# Designing a nanobody against an Actinomycetes FeS cluster biogenesis domain-containing protein

Target sequence: MLAMTDAAAEAISALTSQDGQQAAGLRFAVREENESGAQLALSIAPAPEDGDQVLGTDSGARVFLEPQAATFLDDKVLDVQQDEQGQLNFAVMQQEG

Starting nanobody, numbered sequentially along its chain: QVQLVESGGGLVQAGDSLRLSCAASGLTLDDYVNGWFRQAPGREREFVASIYGGDGRTYGTDSVKGRFAISRDNAKNTMYLQMNSLKPEDTAVYYCAAGRSYDDFVLWDYWGQGTQVTVSS

In silico complex, binder last:
């Protein structure tokens, strides 16, 4: 199961709360497979699609994982850092362990 | 197979310059946002600089602004970090990364193994 840092969960909650859309979430899908793995596609979605894995946190973050993305992300952790320009930089990294 | 391989790290003195390289294979850097991060002992990994595919727009963290410059050579599929006026606080392992830009964020899902930069006073 994809793990998220507290920082990532807070950033996702902020991104998906725009204009009062409380059911919205950050959706991960697989765009295409290359020779080294899958390319992820990210979007802010108003609701999960059928078959999506839904993750939530106490901070109200909602994440929707297409089944193929859920498989790819099963051993990963999602972190985030905001730079001085306000740009969010999400990192998908291998879980230790 | 995607690989990002850093080189050019080493031990230098304060005020010196150093150029890091990151050679990519298995992906085309121009299709991605390319970036450098660094991690000093006992600290969290921090964003240093990025360059966008296509228009080549660059960004850098305030602590390195005016001293470090990121660039890319598409013919060699290689990105660079030119580090000038180095300070002891720049000592860290430097990682290159590649990611995709979305409207509100970048997702960094390819990483190098890191190269050590040590700046002595």
């Amino acid at each position: 199961m994809l793990a998220m840092t507290d920082a990532a969960a807070e950033a996702i909650s902020a991104l998906t709360s725009q204009d009062g859309q409380q059911a919205a979430g950050l959706r991960f899908a697989v765009r295409e497979e290359n020779e080294s793995g899958a390319q992820l596609a990210l979007s802010i979605a108003p609701a999960p699609e059928d078959g999506d894995q839904v993750l939530g946190t106490d901070s109200g973050a909602r994440v929707f994982l297409e089944p193929q993305a859920a498989t790819f992300l099963d051993d990963k952790v999602l972190d985030v850092q905001q730079d001085e320009q306000g740009q969010l930089n999400f990192a998908v990294m291998q879980q230790e362990g | 197979q995607v690989q990002l391989v850093e080189s050019g790290g080493g031990l230098v003195q304060a005020g010196d310059s150093l150029r890091l390289s990151c050679a990519a294979s298995g992906l085309t850097l121009d299709d991605y946002v390319n970036g450098w991060f660094r991690q000093a002992p006992g600290r969290e990994r921090e964003f240093v600089a990025s360059i966008y595919g296509g228009d080549g727009r660059t960004y850098g963290t305030d602590s390195v602004k005016g001293r470090f410059a990121i660039s890319r050579d598409n013919a060699k599929n290689t990105m660079y970090l030119q580090m000038n006026s180095l300070k002891p606080e720049d000592t860290a392992v430097y990682y290159c990364a590649a990611g995709r830009s979305y409207d509100d964020f970048v997702l960094w899902d390819y990483w190098g193994q890191g190269t050590q930069v040590t700046v002595s006073s």

All structures and changes in binding described here are computed predictions, and none has been measured.

## CDR2 and the hydrophobic face of CDR3

What does Tyr52→Asn do in the nanobody's CDR2? Predicted affinity is about the same. Tyr52 only grazes the target's Gln87, and asparagine makes no lasting contact, so little seems to be at stake here. The starting design remains the template, the best design so far, on which the next round builds.

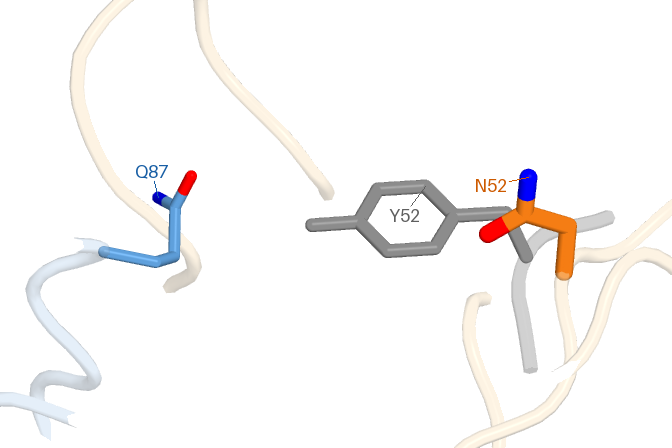
Tyr52→Asn near target Gln87, with the old side chain in gray, the new one in orange and target residues in blue. Each close-up shows one of several predicted models, with close polar atoms joined by dashes; a bond that most other predictions lack is treated as absent in the text.

How does Asp109→Leu fare in CDR3? Predicted affinity is higher, and the replacement enters the template. Aspartate scarcely reaches the target's Leu40 and Val92, whereas leucine rests against both. A nonpolar side chain probably suits these neighbors better than a charge, enough to outweigh the contacts lost by the binder's Val2, Phe47 and Tyr59.

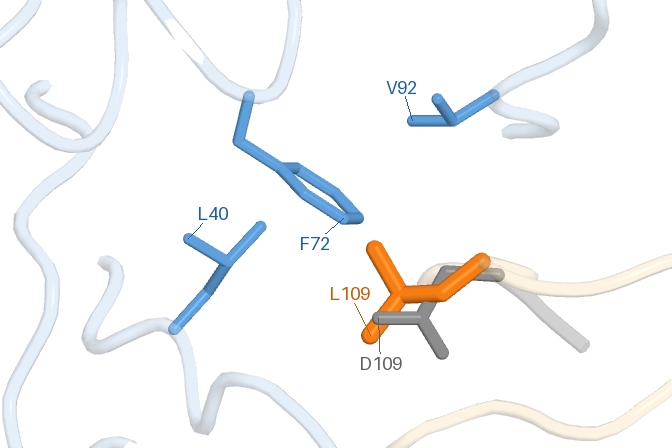
Asp109→Leu with target Leu40, Phe72 and Val92.

What follows from Phe105→Leu? By the model, the variant is about as likely to bind, so Phe105 stays. The ring spans the target's Leu15, Leu26, Leu42, Leu88 and Phe90, while leucine reaches only Leu88 and Phe90. A new backbone hydrogen bond between binder Asp104 and target Leu88 may offset the smaller footprint.

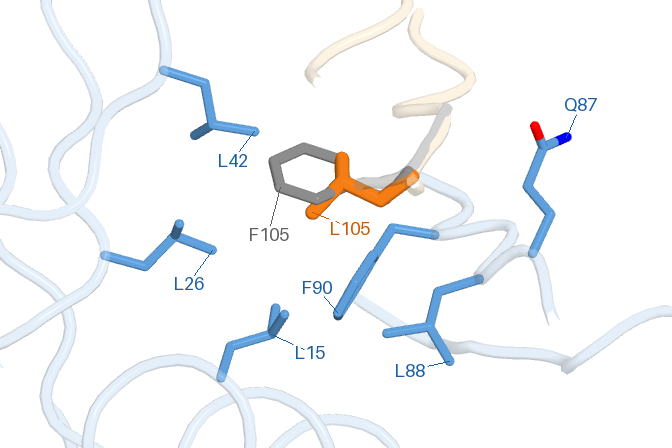
Phe105→Leu among target Leu15, Leu26, Leu42, Leu88 and Phe90.

And Leu107→Asn, further along the loop? It is expected to reduce affinity sharply, and is dropped. Leucine lies against the target's Leu42, Phe90 and Val92. With asparagine the model cannot place the nanobody reliably, so there are no new contacts to compare. Burying a polar amide among these hydrophobic side chains is a likely cost.

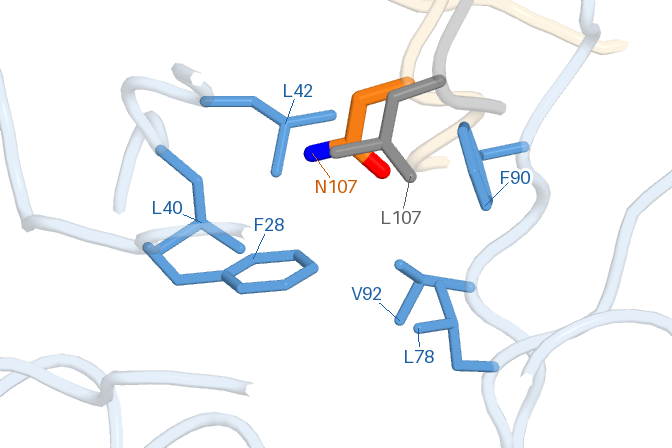
Leu107→Asn with target Phe28, Leu40, Leu42, Leu78, Phe90 and Val92.

## The paired strand and the neighboring loops

Does Tyr59→Thr alter anything in CDR2? Predicted affinity hardly moves, and the template stands. Tyr59 has no persistent target contact in this template, and threonine gains none.

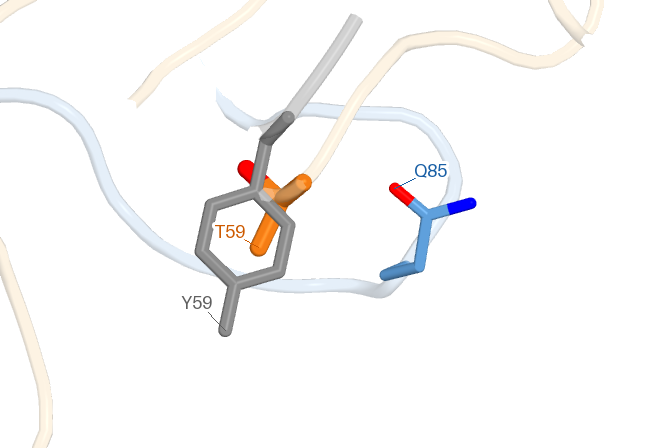
Tyr59→Thr near target Gln85.

What happens with Trp108→Phe in CDR3? Predicted affinity is lower, so tryptophan is kept. Both residues lie against the target's Asn89 and pair, backbone to backbone, with its strand at Phe90 and Val92. Phenylalanine, however, lacks the ring NH and loses the hydrogen bond to Asn89, which may explain the drop. The binder's Thr61 and Asp62 also lose hydrogen bonds to target Glu84.

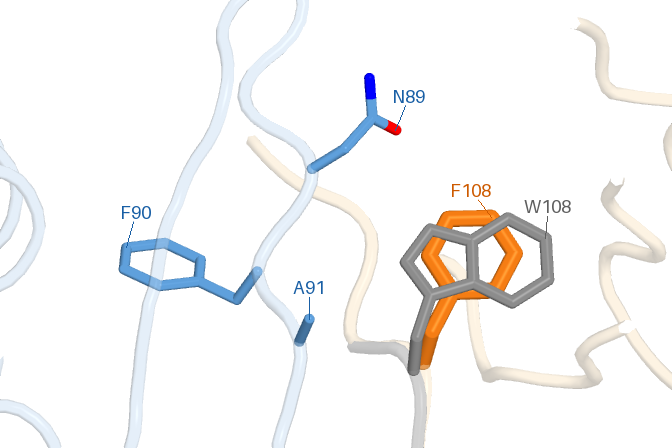
Trp108→Phe beside target Asn89, Phe90 and Ala91.

What is the effect of Asn34→Thr in CDR1? It is expected to leave affinity much as it is, and is not adopted. Neither side chain engages the target steadily.

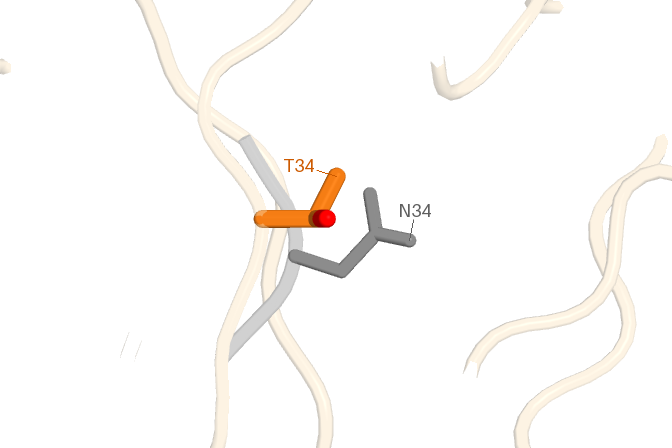
Asn34→Thr, with no target residue near enough to draw.

Back in CDR2, what about Tyr59→Val? The model finds binding about equally likely, and Tyr59 remains. Valine just brushes the target's Gln85, where tyrosine has no regular contact. Aromatic, polar and aliphatic side chains all fare alike here, which suggests that the position contributes little.

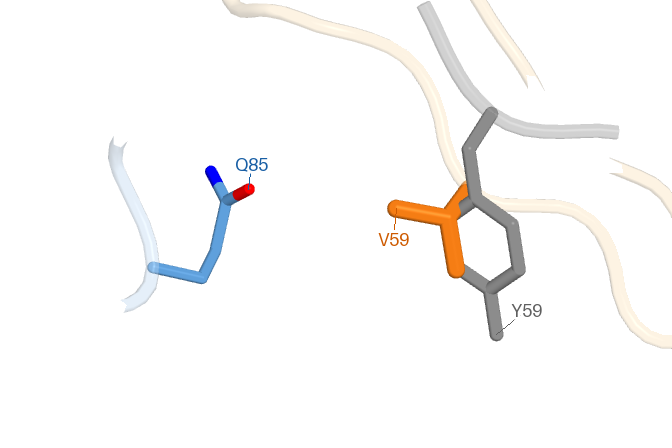
Tyr59→Val near target Gln85.

## Along CDR3 and into CDR1

What comes of reversing a charge with Arg100→Glu? This is expected to enhance affinity, and Glu100 joins the template. Arginine sits close to the target's Arg31, positive beside positive. Glutamate instead settles against target Gln39 and Leu40 and forms a hydrogen bond to the backbone of Leu40. Relief of repulsion and the new contacts may both help, but this round cannot separate them.

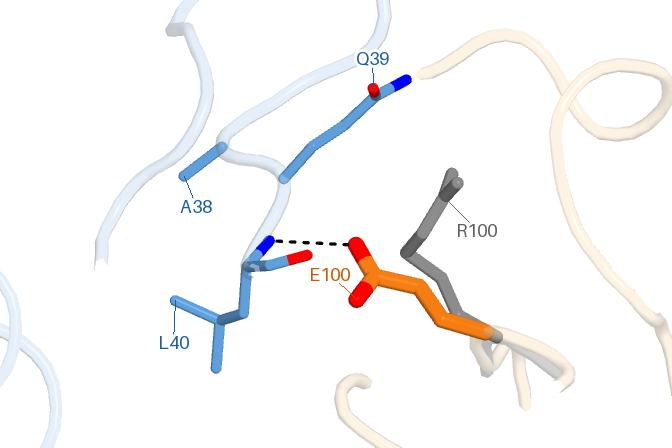
Arg100→Glu with target Ala38, Gln39 and Leu40.

How does the complex respond to Val106→Tyr? The nanobody is less likely to bind, by the model, so valine stays. Tyrosine keeps the backbone pairing with target Leu88 and Phe90 and adds contact with Gln87 and Asn89. Meanwhile, binder Glu100 gains a salt bridge to target Arg31 but gives up its Gln39 contact and Leu40 hydrogen bond, and binder Thr61 loses its bond to target Glu84. The bulky ring may shift the fit at a cost greater than its gains.

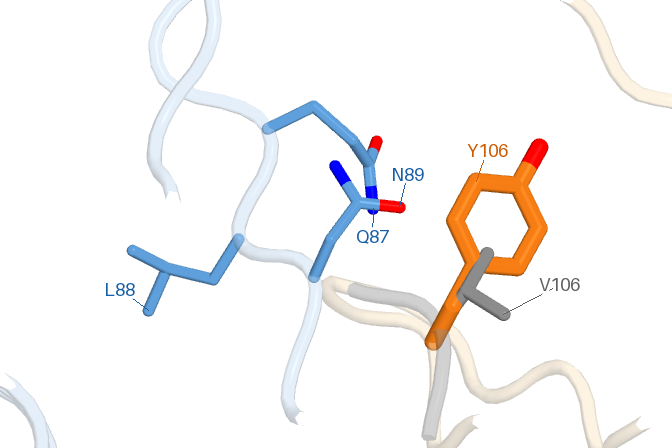
Val106→Tyr beside target Gln87, Leu88 and Asn89.

Where does Gly26→Pro in CDR1 lead? Predicted affinity is higher, and proline is carried forward. Glycine only skims the target loop formed by Glu35, Ser36 and Gly37, while proline sits against Ser36. Its ring offers more surface and restricts the backbone, which may also steady CDR1.

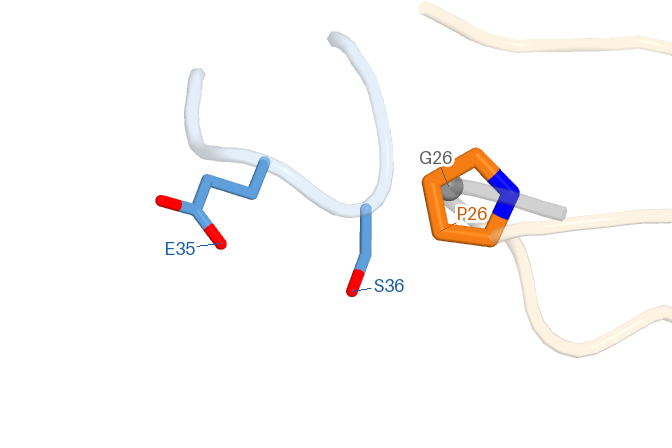
Gly26→Pro next to target Glu35 and Ser36.

## The end of CDR3

What does Trp108→Tyr bring? Predicted affinity is lower, and the template is unchanged. Tyrosine preserves the backbone pairing and still leans on target Asn89, but loses the hydrogen bond to it and the packing against Phe90. Binder Glu100 also stops packing against target Leu40. The hydroxyl presumably sits too far from where tryptophan holds its NH to substitute for it.

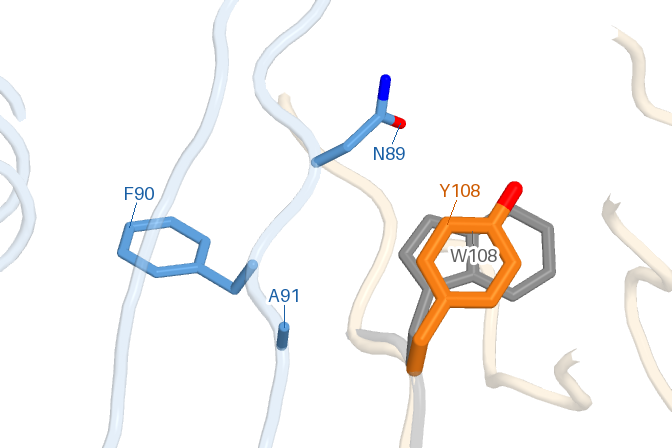
Trp108→Tyr beside target Asn89, Phe90 and Ala91.

And Trp108→Arg at the same position? By the model, this variant is far less likely to bind, and it is set aside. No trustworthy arrangement of the complex emerges, so arginine's contacts are unknown. It can donate hydrogen bonds, but a flexible, charged chain probably cannot replace a broad ring over target Asn89 and Phe90.

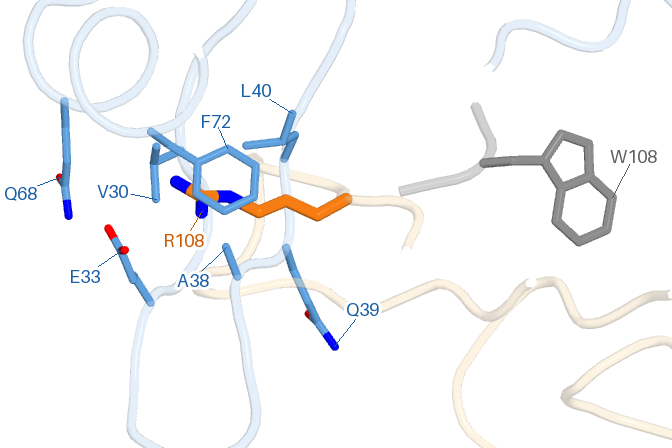
Trp108→Arg laid onto the template's pose, with target residues including Glu33, Gln39, Leu40 and Phe72.

What if Leu109→Asp restores the starting residue? Predicted affinity is much lower, so leucine stays. Aspartate gives up the close fit with target Leu40 and Val92 and merely grazes Gln39 and Leu40. The binder's Glu100 and Tyr110 also lose their hydrogen bonds to the target backbone at Leu40 and Ala38, respectively. The loss exceeds the earlier gain from leucine, perhaps because these neighboring contacts now depend on it.

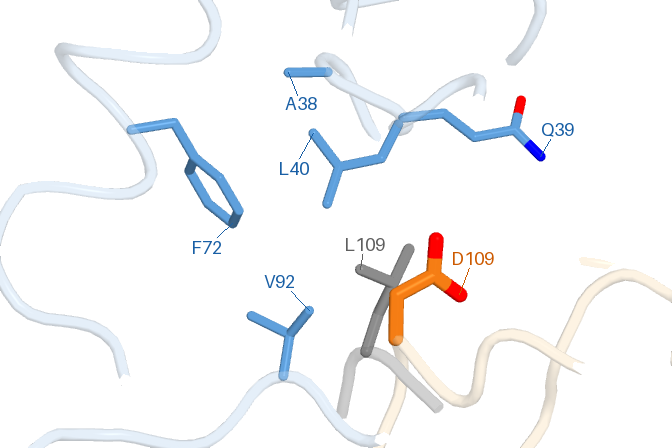
Leu109→Asp with target Ala38, Gln39, Leu40, Phe72 and Val92.

## CDR1 and CDR3 side by side

How does Leu27→Gln play out in CDR1? It is expected to reduce affinity greatly, and is not kept. Glutamine makes fuller contact with target Ser36 than leucine does, yet binder Glu100 loses its hold on target Gln39 and Leu40. Leu27 may therefore matter mainly within the nanobody, supporting the shape of its loops.

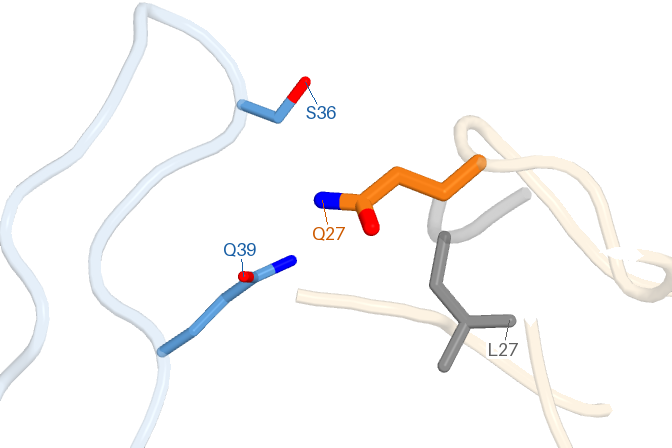
Leu27→Gln near target Ser36 and Gln39.

In CDR3, what does Trp108→Ile do? Predicted affinity is far lower, and tryptophan remains. Isoleucine retains the backbone pairing and meets target Ala91, but loses the Asn89 hydrogen bond and the packing on Asn89 and Phe90. Binder Tyr102 also loses its hydrogen bond to the backbone of target Leu42. Since phenylalanine and tyrosine cost less, a flat ring appears valuable here.

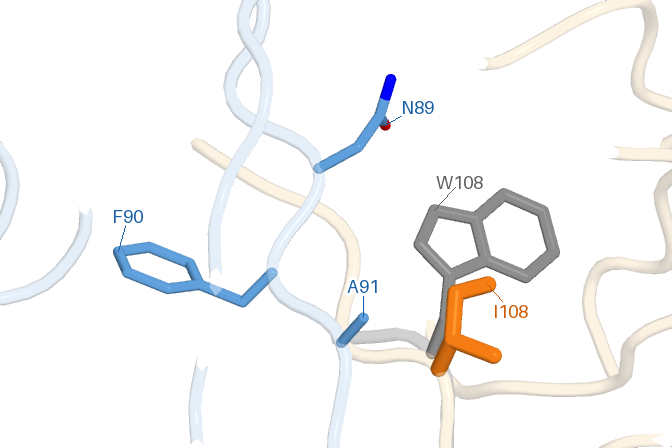
Trp108→Ile beside target Asn89, Phe90 and Ala91.

Does the longer acid in Asp104→Glu make a difference? Predicted affinity is roughly level, so Asp104 stays. Glutamate rests against target Leu15, which aspartate only brushes, while binder Asp62 stops packing against target Glu84. These small changes may cancel.

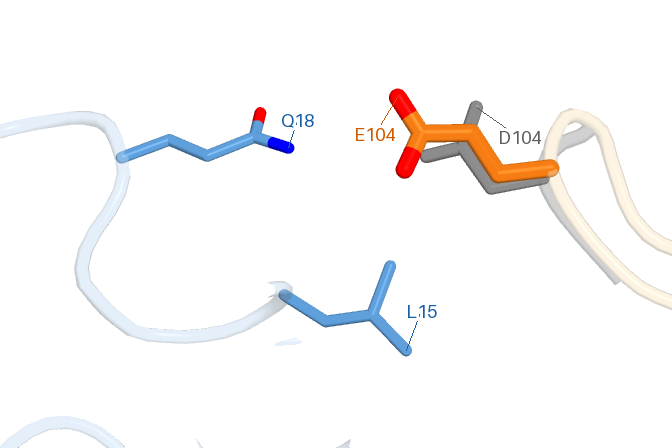
Asp104→Glu near target Leu15 and Gln18.

What results from Tyr32→Leu in CDR1? The model makes binding much less likely, and tyrosine is retained. Tyr32 lightly touches target Ser36, Ala38 and Gln39, whereas leucine has no lasting contact. Binder Glu100 again comes away from target Gln39 and Leu40, suggesting that the tyrosine helps position it.

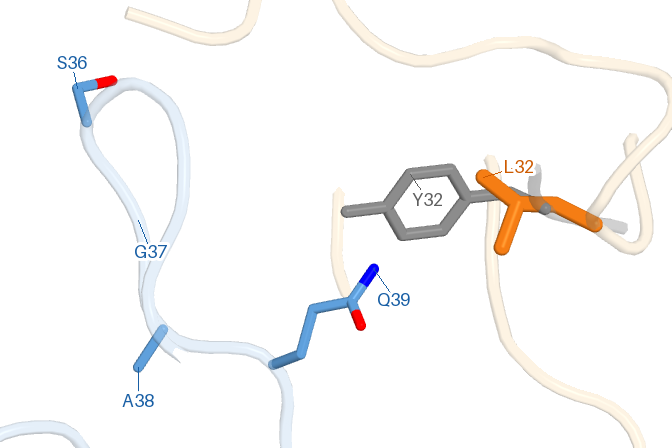
Tyr32→Leu with target Ser36, Gly37, Ala38 and Gln39.

What about Leu27→Asn, with a shorter amide than glutamine? Predicted affinity is much lower, and the template keeps leucine. The faint contact with target Ser36 disappears, as do binder Glu100's contacts with target Gln39 and Leu40. Both amides fare poorly whether or not they reach Ser36, which points to the loss of leucine's hydrophobic support.

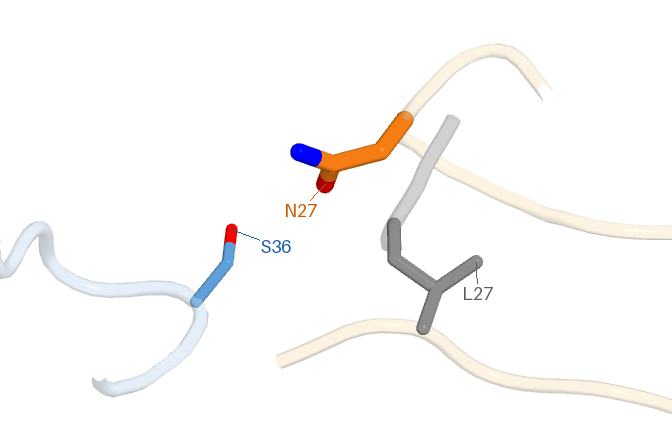
Leu27→Asn near target Ser36.

## The whole interface

The best design carries Gly26→Pro + Arg100→Glu + Asp109→Leu, and its predicted affinity is far higher than that of the starting nanobody. Its interface is modelled with confidence.

Final sequence: QVQLVESGGGLVQAGDSLRLSCAASPLTLDDYVNGWFRQAPGREREFVASIYGGDGRTYGTDSVKGRFAISRDNAKNTMYLQMNSLKPEDTAVYYCAAGESYDDFVLWLYWGQGTQVTVSS

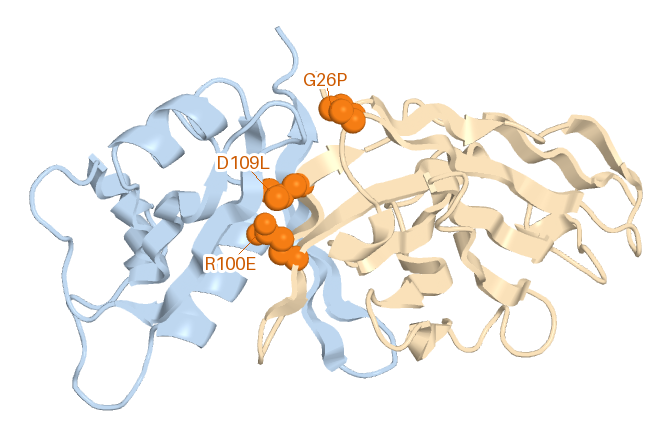
The final complex, with the target in pale blue, the nanobody in pale orange and the side chains of Pro26, Glu100 and Leu109 as orange spheres.

The predictions favor a binder whose CDR3 pairs with the target strand from Leu88 to Val92, through the backbones of Val106 and Trp108. Tryptophan is the preferred side chain at binder position 108, probably because it both covers target Asn89 and hydrogen-bonds to it. Alongside, the binder's Phe105, Leu107 and Leu109 cover a hydrophobic surface that includes target Leu40, Leu42, Phe90 and Val92. Position 105 accepts leucine as well.

At the edge of that surface, the predictions favor glutamate over arginine at binder position 100, where it joins Tyr102 and Tyr110 in hydrogen-bonding to the target backbone between Ala38 and Leu42. In CDR1 they favor Pro26 against target Ser36, and they favor keeping Leu27 and Tyr32, which seem to support Glu100 despite scant target contact of their own. Binder positions 34, 52, 59 and 104 tolerate the replacements tried.

By the model, the things to avoid in the binder are polar or charged replacements for the leucines at 27, 107 and 109, a positive charge near target Arg31, a bulky ring at 106, and the loss of Tyr32 or Trp108.